Mutating a nanobody against Mesotoga SecB

A glutamate on a strand of the target stands out at this site, with one of the nanobody's loops running alongside it and hydrogen bonding to it. The target is the protein-export chaperone SecB from an unclassified Mesotoga, possibly just one domain of it.

Target sequence: MKPKIAGFQLVSHTIRSLSFEIRGELKEVSLKPDLDLIPKYEIRRKDERLSGELCLDISYNLKSGKKIIIAFKAIITGLFVSTRNMQEEEFERFIKYSGTPMLIQMARGLLISISAEAGLTPPIIIPMINSTTCFEEK

Starting nanobody: QVQLQESGGGLVQAGGSLRLSCKASGITVSNYAMTWYRQAPGKERELVALIGQLGRTETVDSVKGRFTISRDNVQNTVYLEMNNLKPEDTAVYYCNAKRAFSRRDYWGQGTQVTVSS

All structures and outcomes here come from computation, not measurement. Numbering runs sequentially along each chain, with no antibody scheme. The glutamate is target E42, and the loop beside it is CDR2. CDR3 reaches between that strand, a helix and the target's C-terminal loop. Mutations are always in the nanobody, and each round is compared with the parent sequence, the best design so far.

Round 1. R56Y replaces a CDR2 arginine that forms a salt bridge and a backbone hydrogen bond with target E42, while resting against the like-charged target R44. The variant ranks far lower. It has no reliable modelled pose. Losing the charge pairing may cost more than relieving the repulsion gains, or the ring may fit poorly.

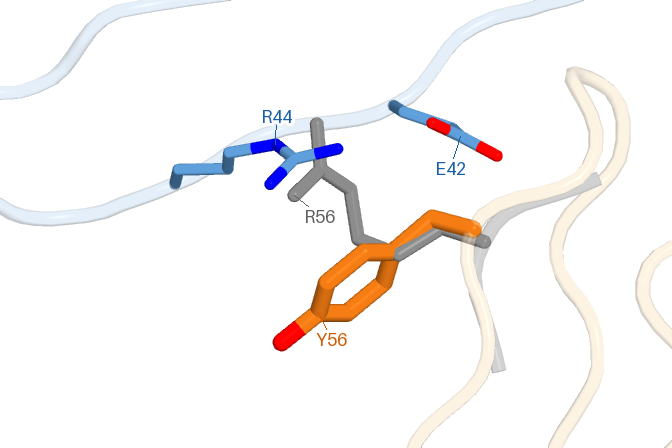
R56Y beside target E42 and R44, with the old side chain gray, the new one orange and target residues blue. Only one of the repeated predictions is pictured each time, with dashes for its possible hydrogen bonds; some don't hold up in repeat predictions, and the text doesn't count them.

Round 2. F101M changes the CDR3 ring that nestles among target P39, Y41, L54, E92, I95, K96 and F135, with a backbone hydrogen bond to K96. This is predicted to diminish binding sharply. No convincing complex emerges. Methionine is hydrophobic too, but probably cannot fill this pocket as a flat, rigid ring does.

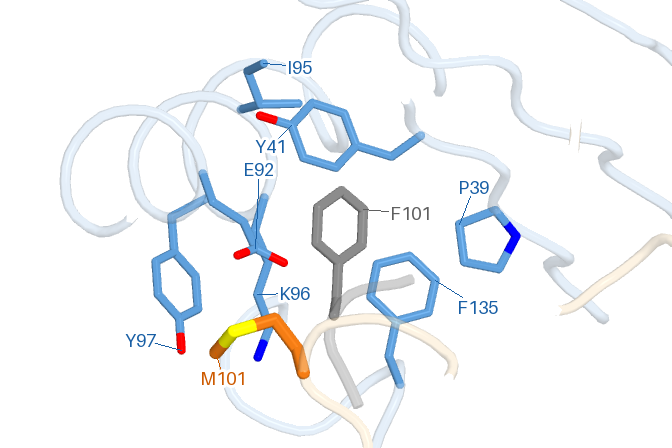
F101M overlaid on the parent's pose, near target P39, Y41, I95 and F135.

Round 3. N31S, L54Y, G55D and F101R come together. In the parent sequence, N31 touches target I38, L54 lies against target K40, E42 and E53, G55 makes a backbone hydrogen bond to target E42, and F101 fills its pocket. The combination is much less likely to bind, by the model. Its placement is uncertain. A charge in the pocket or an acid beside target E42 could hurt, but this round cannot separate the causes.

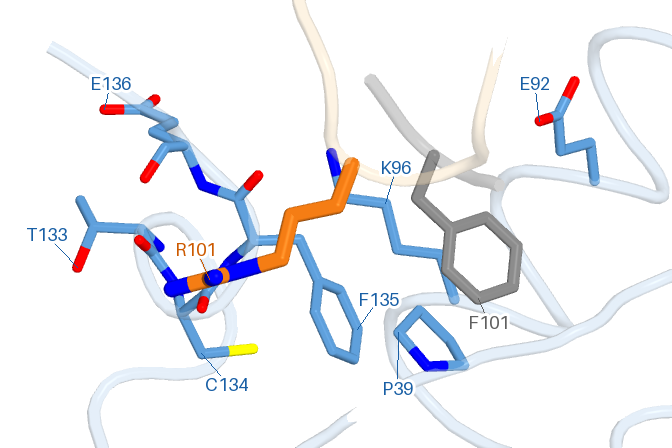
F101R overlaid on the parent's pose, near target P39, E92, K96 and F135.

Round 4. This set is Y32N, Q53H, L54Y and R104N. Y32 and R104 only graze target E137, whereas Q53 hydrogen bonds to the backbone of target P39 and Y41 and, like L54, leans on target K40. The set is expected to reduce affinity greatly. No dependable pose results. Two rings may crowd the strand, though no single mutation can be blamed.

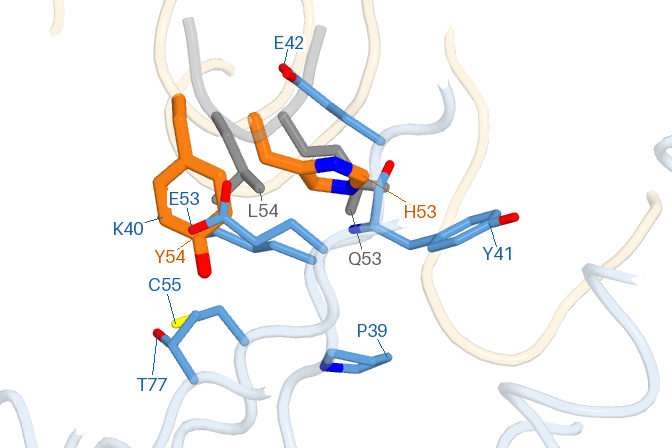
Q53H and L54Y overlaid on the parent's pose, near target P39, K40, Y41 and E42.

Round 5. Y106D swaps out a CDR3 tyrosine that hydrogen bonds to target E137. The design ranks much lower. The model cannot place it with confidence, plausibly because the new carboxylate repels the glutamate.

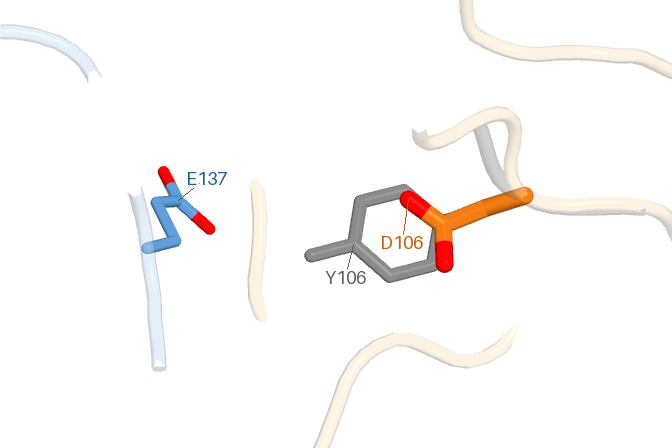
Y106D overlaid on the parent's pose, with target E137.

Round 6. G52N adds a side chain to CDR2 where glycine just brushes target E42. It is predicted to diminish binding. With no trustworthy pose to inspect, one guess is that the loop needs glycine's small size or backbone freedom.

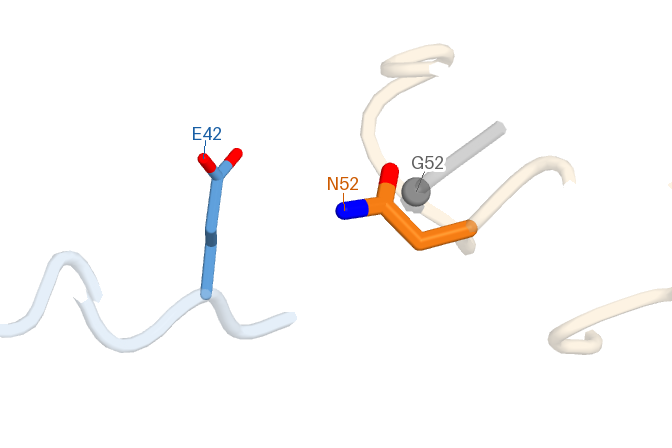
G52N with target E42.

Round 7. Y106N puts a neutral amide in place of the tyrosine bonded to target E137. The ranking is about the same. N106 makes no lasting contact. Elsewhere, the nanobody's L54 and A100 pick up target Y41, and Q53 loses its bond to target P39. The tyrosine's hydrogen bond looks dispensable, which points to charge as the trouble with aspartate.

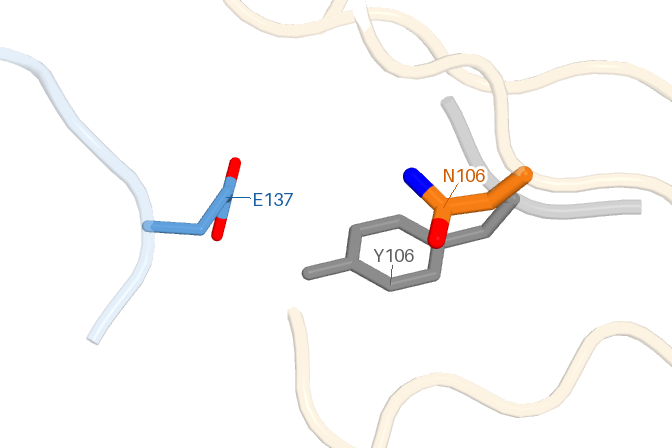
Y106N with target E137.

Round 8. L54I reshapes the CDR2 leucine lying on target K40, E42 and E53. Predicted affinity hardly moves. Isoleucine keeps those contacts and the backbone bond to target E42, and also reaches target C55. S102 takes over from Y106 in bonding to target E137, while N31 leaves target I38 and Q53 loses its bond to target P39. A similarly sized aliphatic group apparently serves equally well.

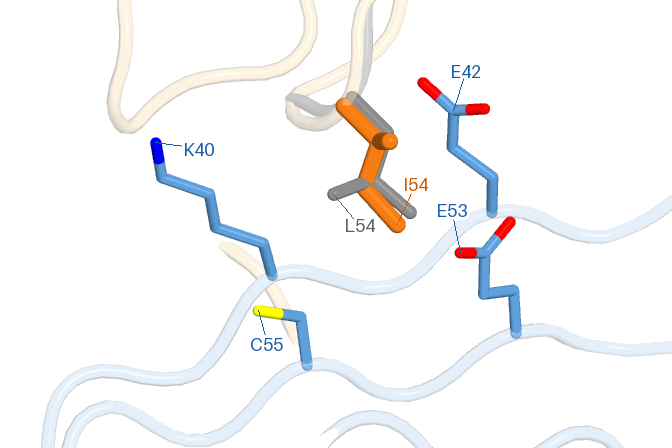
L54I among target K40, E42, E53 and C55.

Round 9. L54Y alone replaces that same leucine against target K40, E42 and E53. By the model, it is far less likely to bind. It finds no settled pose. Since isoleucine is tolerated, tyrosine is probably too bulky, and it could be enough to explain rounds 3 and 4.

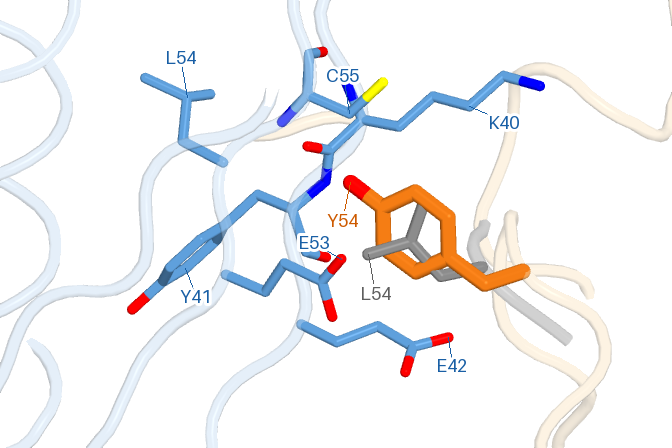
L54Y overlaid on the parent's pose, near target K40, Y41, E42 and E53.

Round 10. Y106F removes only the hydroxyl from the tyrosine bonded to target E137. Expected affinity is essentially unchanged. F106 has no steady partner on the target. Together with Y106N, this suggests that neither hydroxyl nor ring is required.

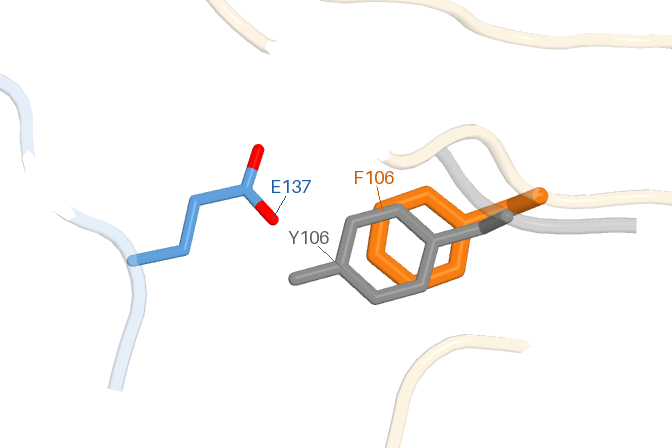
Y106F with target E137.

Round 11. F101R by itself replaces the ring seated among target P39, Y41, I95 and F135. It ranks far below the parent sequence. No credible complex forms in the model. Target E92 offers a possible charge partner, but arginine, like methionine, presumably lacks the shape for this largely nonpolar pocket. This gives round 3 a second sufficient explanation.

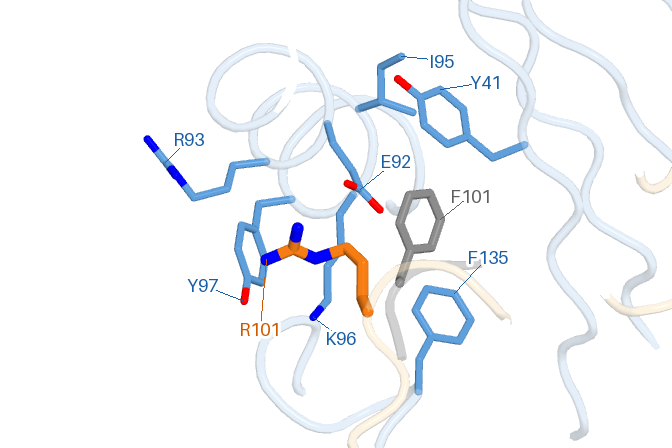
F101R overlaid on the parent's pose, near target Y41, E92, I95 and F135.

Round 12. N31D acidifies the CDR1 residue that touches target I38. The variant is about as likely to bind, by the model. D31 trades that contact for a salt bridge with target K40, and S102 again replaces Y106 at target E137. An exposed salt bridge competes with water, so the exchange may simply be even.

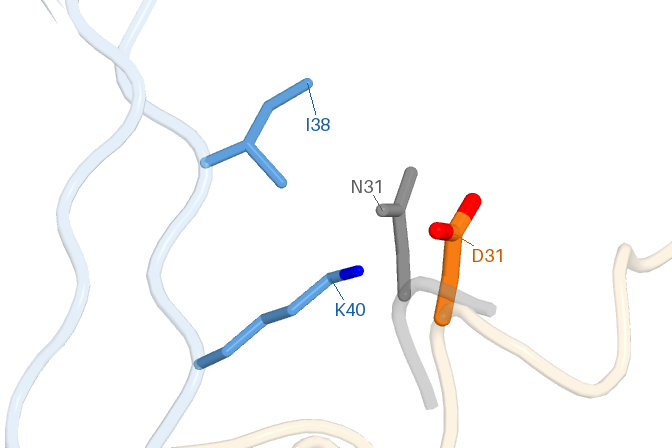
N31D with target I38 and K40.

Round 13. S30D, G55F, R103S and R104K are combined. S30 and G55 make backbone hydrogen bonds to target K40 and E42 respectively, R103 has no regular contact, and R104 skims target E137. Together they are expected to enhance affinity, and this becomes the parent sequence. D30 forms a salt bridge with target K40. F55 keeps the backbone bond and lies across target E42 and R44, while R56 no longer presses against that arginine. The nanobody's L54 gains target Y41, F101 loses target I95, and positions 103 and 104 stay peripheral. Better charge pairing and the ring's cover of long side chains may both help, but neither is isolated.

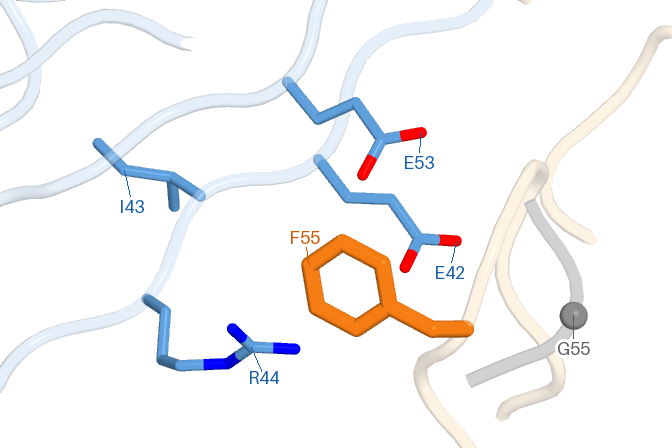
G55F beside target E42, I43, R44 and E53.

Round 14. T57I alters a CDR2 threonine with no steady contact to the target. It is predicted to boost binding and is carried forward. I57 makes no steady contact either, so the contacts do not explain the gain.

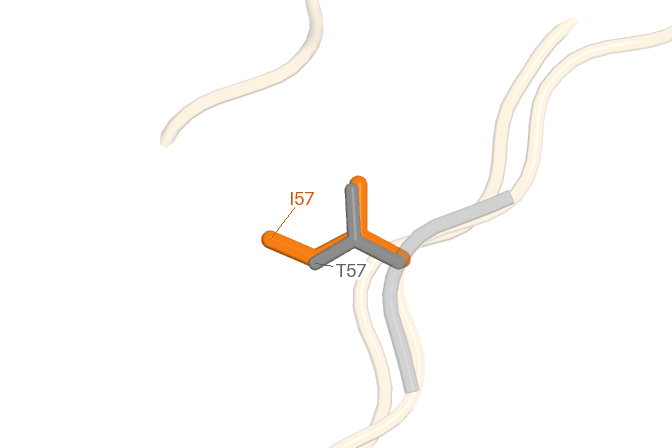
T57I, with no target residue close enough to be drawn.

Round 15. S102R enlarges a CDR3 serine that now sits against target E137 and hydrogen bonds to it. This ranks far lower. R102 only brushes target E136 and E137, while R99 loses target P39 and E137 and A100 loses target Y41. Despite its complementary charge, the long side chain seems to unseat CDR3.

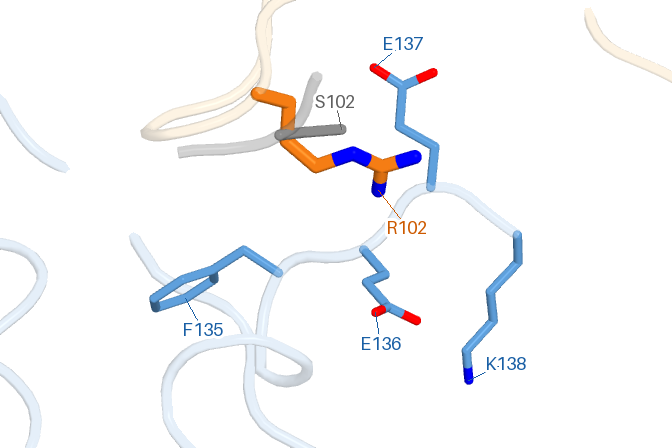
S102R beside target F135, E136, E137 and K138.

Round 16. A100M lengthens the alanine tucked against target P39 and Y41. A large reduction in affinity is expected. M100 touches target Y41 and I95, F101 regains target I95, and R99 forms a salt bridge with target E137. However, F101 loses target Y41 and L54, and S102 loses its hydrogen bond. Methionine probably pushes the ring out of its best seat.

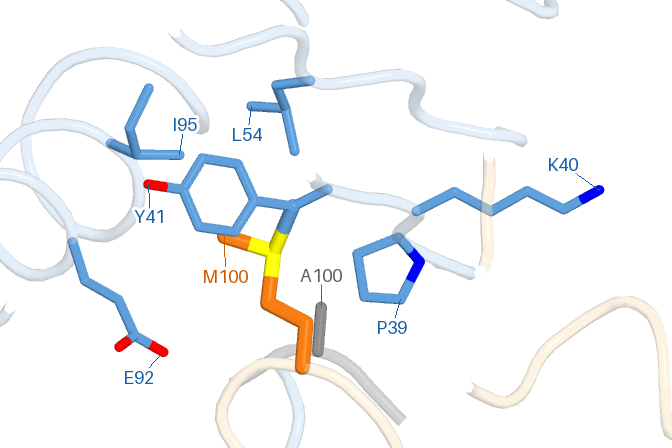
A100M among target P39, Y41, L54 and I95.

Round 17. L54I, F55D, R99G and A100G change both loops. L54 lies along target K40, Y41, E42 and E53, F55 covers target E42 and R44, R99 touches target P39 and E137, and A100 meets target P39 and Y41. The variant is predicted to diminish binding severely. Its pose is unresolved. L54I was tolerated earlier, so suspicion falls on an acid beside target E42 or on glycines loosening CDR3, neither tested alone.

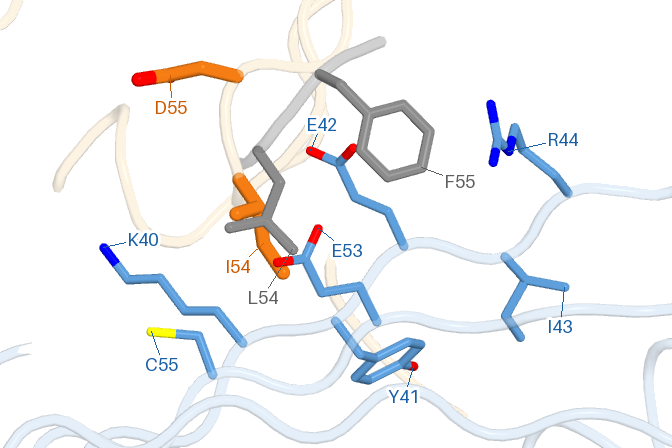
L54I and F55D near target K40, E42, R44 and E53.

The best design comes from round 14 and carries S30D, G55F, T57I, R103S and R104K. It ranks far higher than the start, with a moderately confident predicted interface.

Final nanobody: QVQLQESGGGLVQAGGSLRLSCKASGITVDNYAMTWYRQAPGKERELVALIGQLFRIETVDSVKGRFTISRDNVQNTVYLEMNNLKPEDTAVYYCNAKRAFSSKDYWGQGTQVTVSS

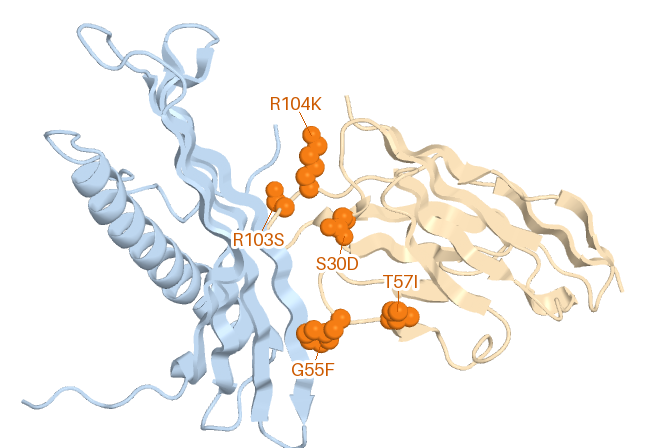
The whole final complex, with the target pale blue, the nanobody pale orange and side chains that differ from the start as orange spheres.

For this target, the predictions favor a CDR2 that hydrogen bonds along the strand from target P39 to E42. That loop does best with glycine at 52, a medium aliphatic residue at 54 and arginine at 56, and it retains Q53 for its backbone-directed bonds. Isoleucine at 57 helps for unclear reasons. Phenylalanine at 55 and aspartate at 30, facing target R44 and K40 respectively, are favored only as part of a group.

In CDR3, the predictions favor phenylalanine at 101, in the pocket lined by target P39, Y41 and F135, flanked by a small alanine at 100 and a small, hydrogen-bonding serine at 102. Position 106 accepts varied neutral residues. The things to avoid are an acid at 106, tyrosine at 54 or 56, a flexible chain in place of the ring at 101, and long side chains on either side of it.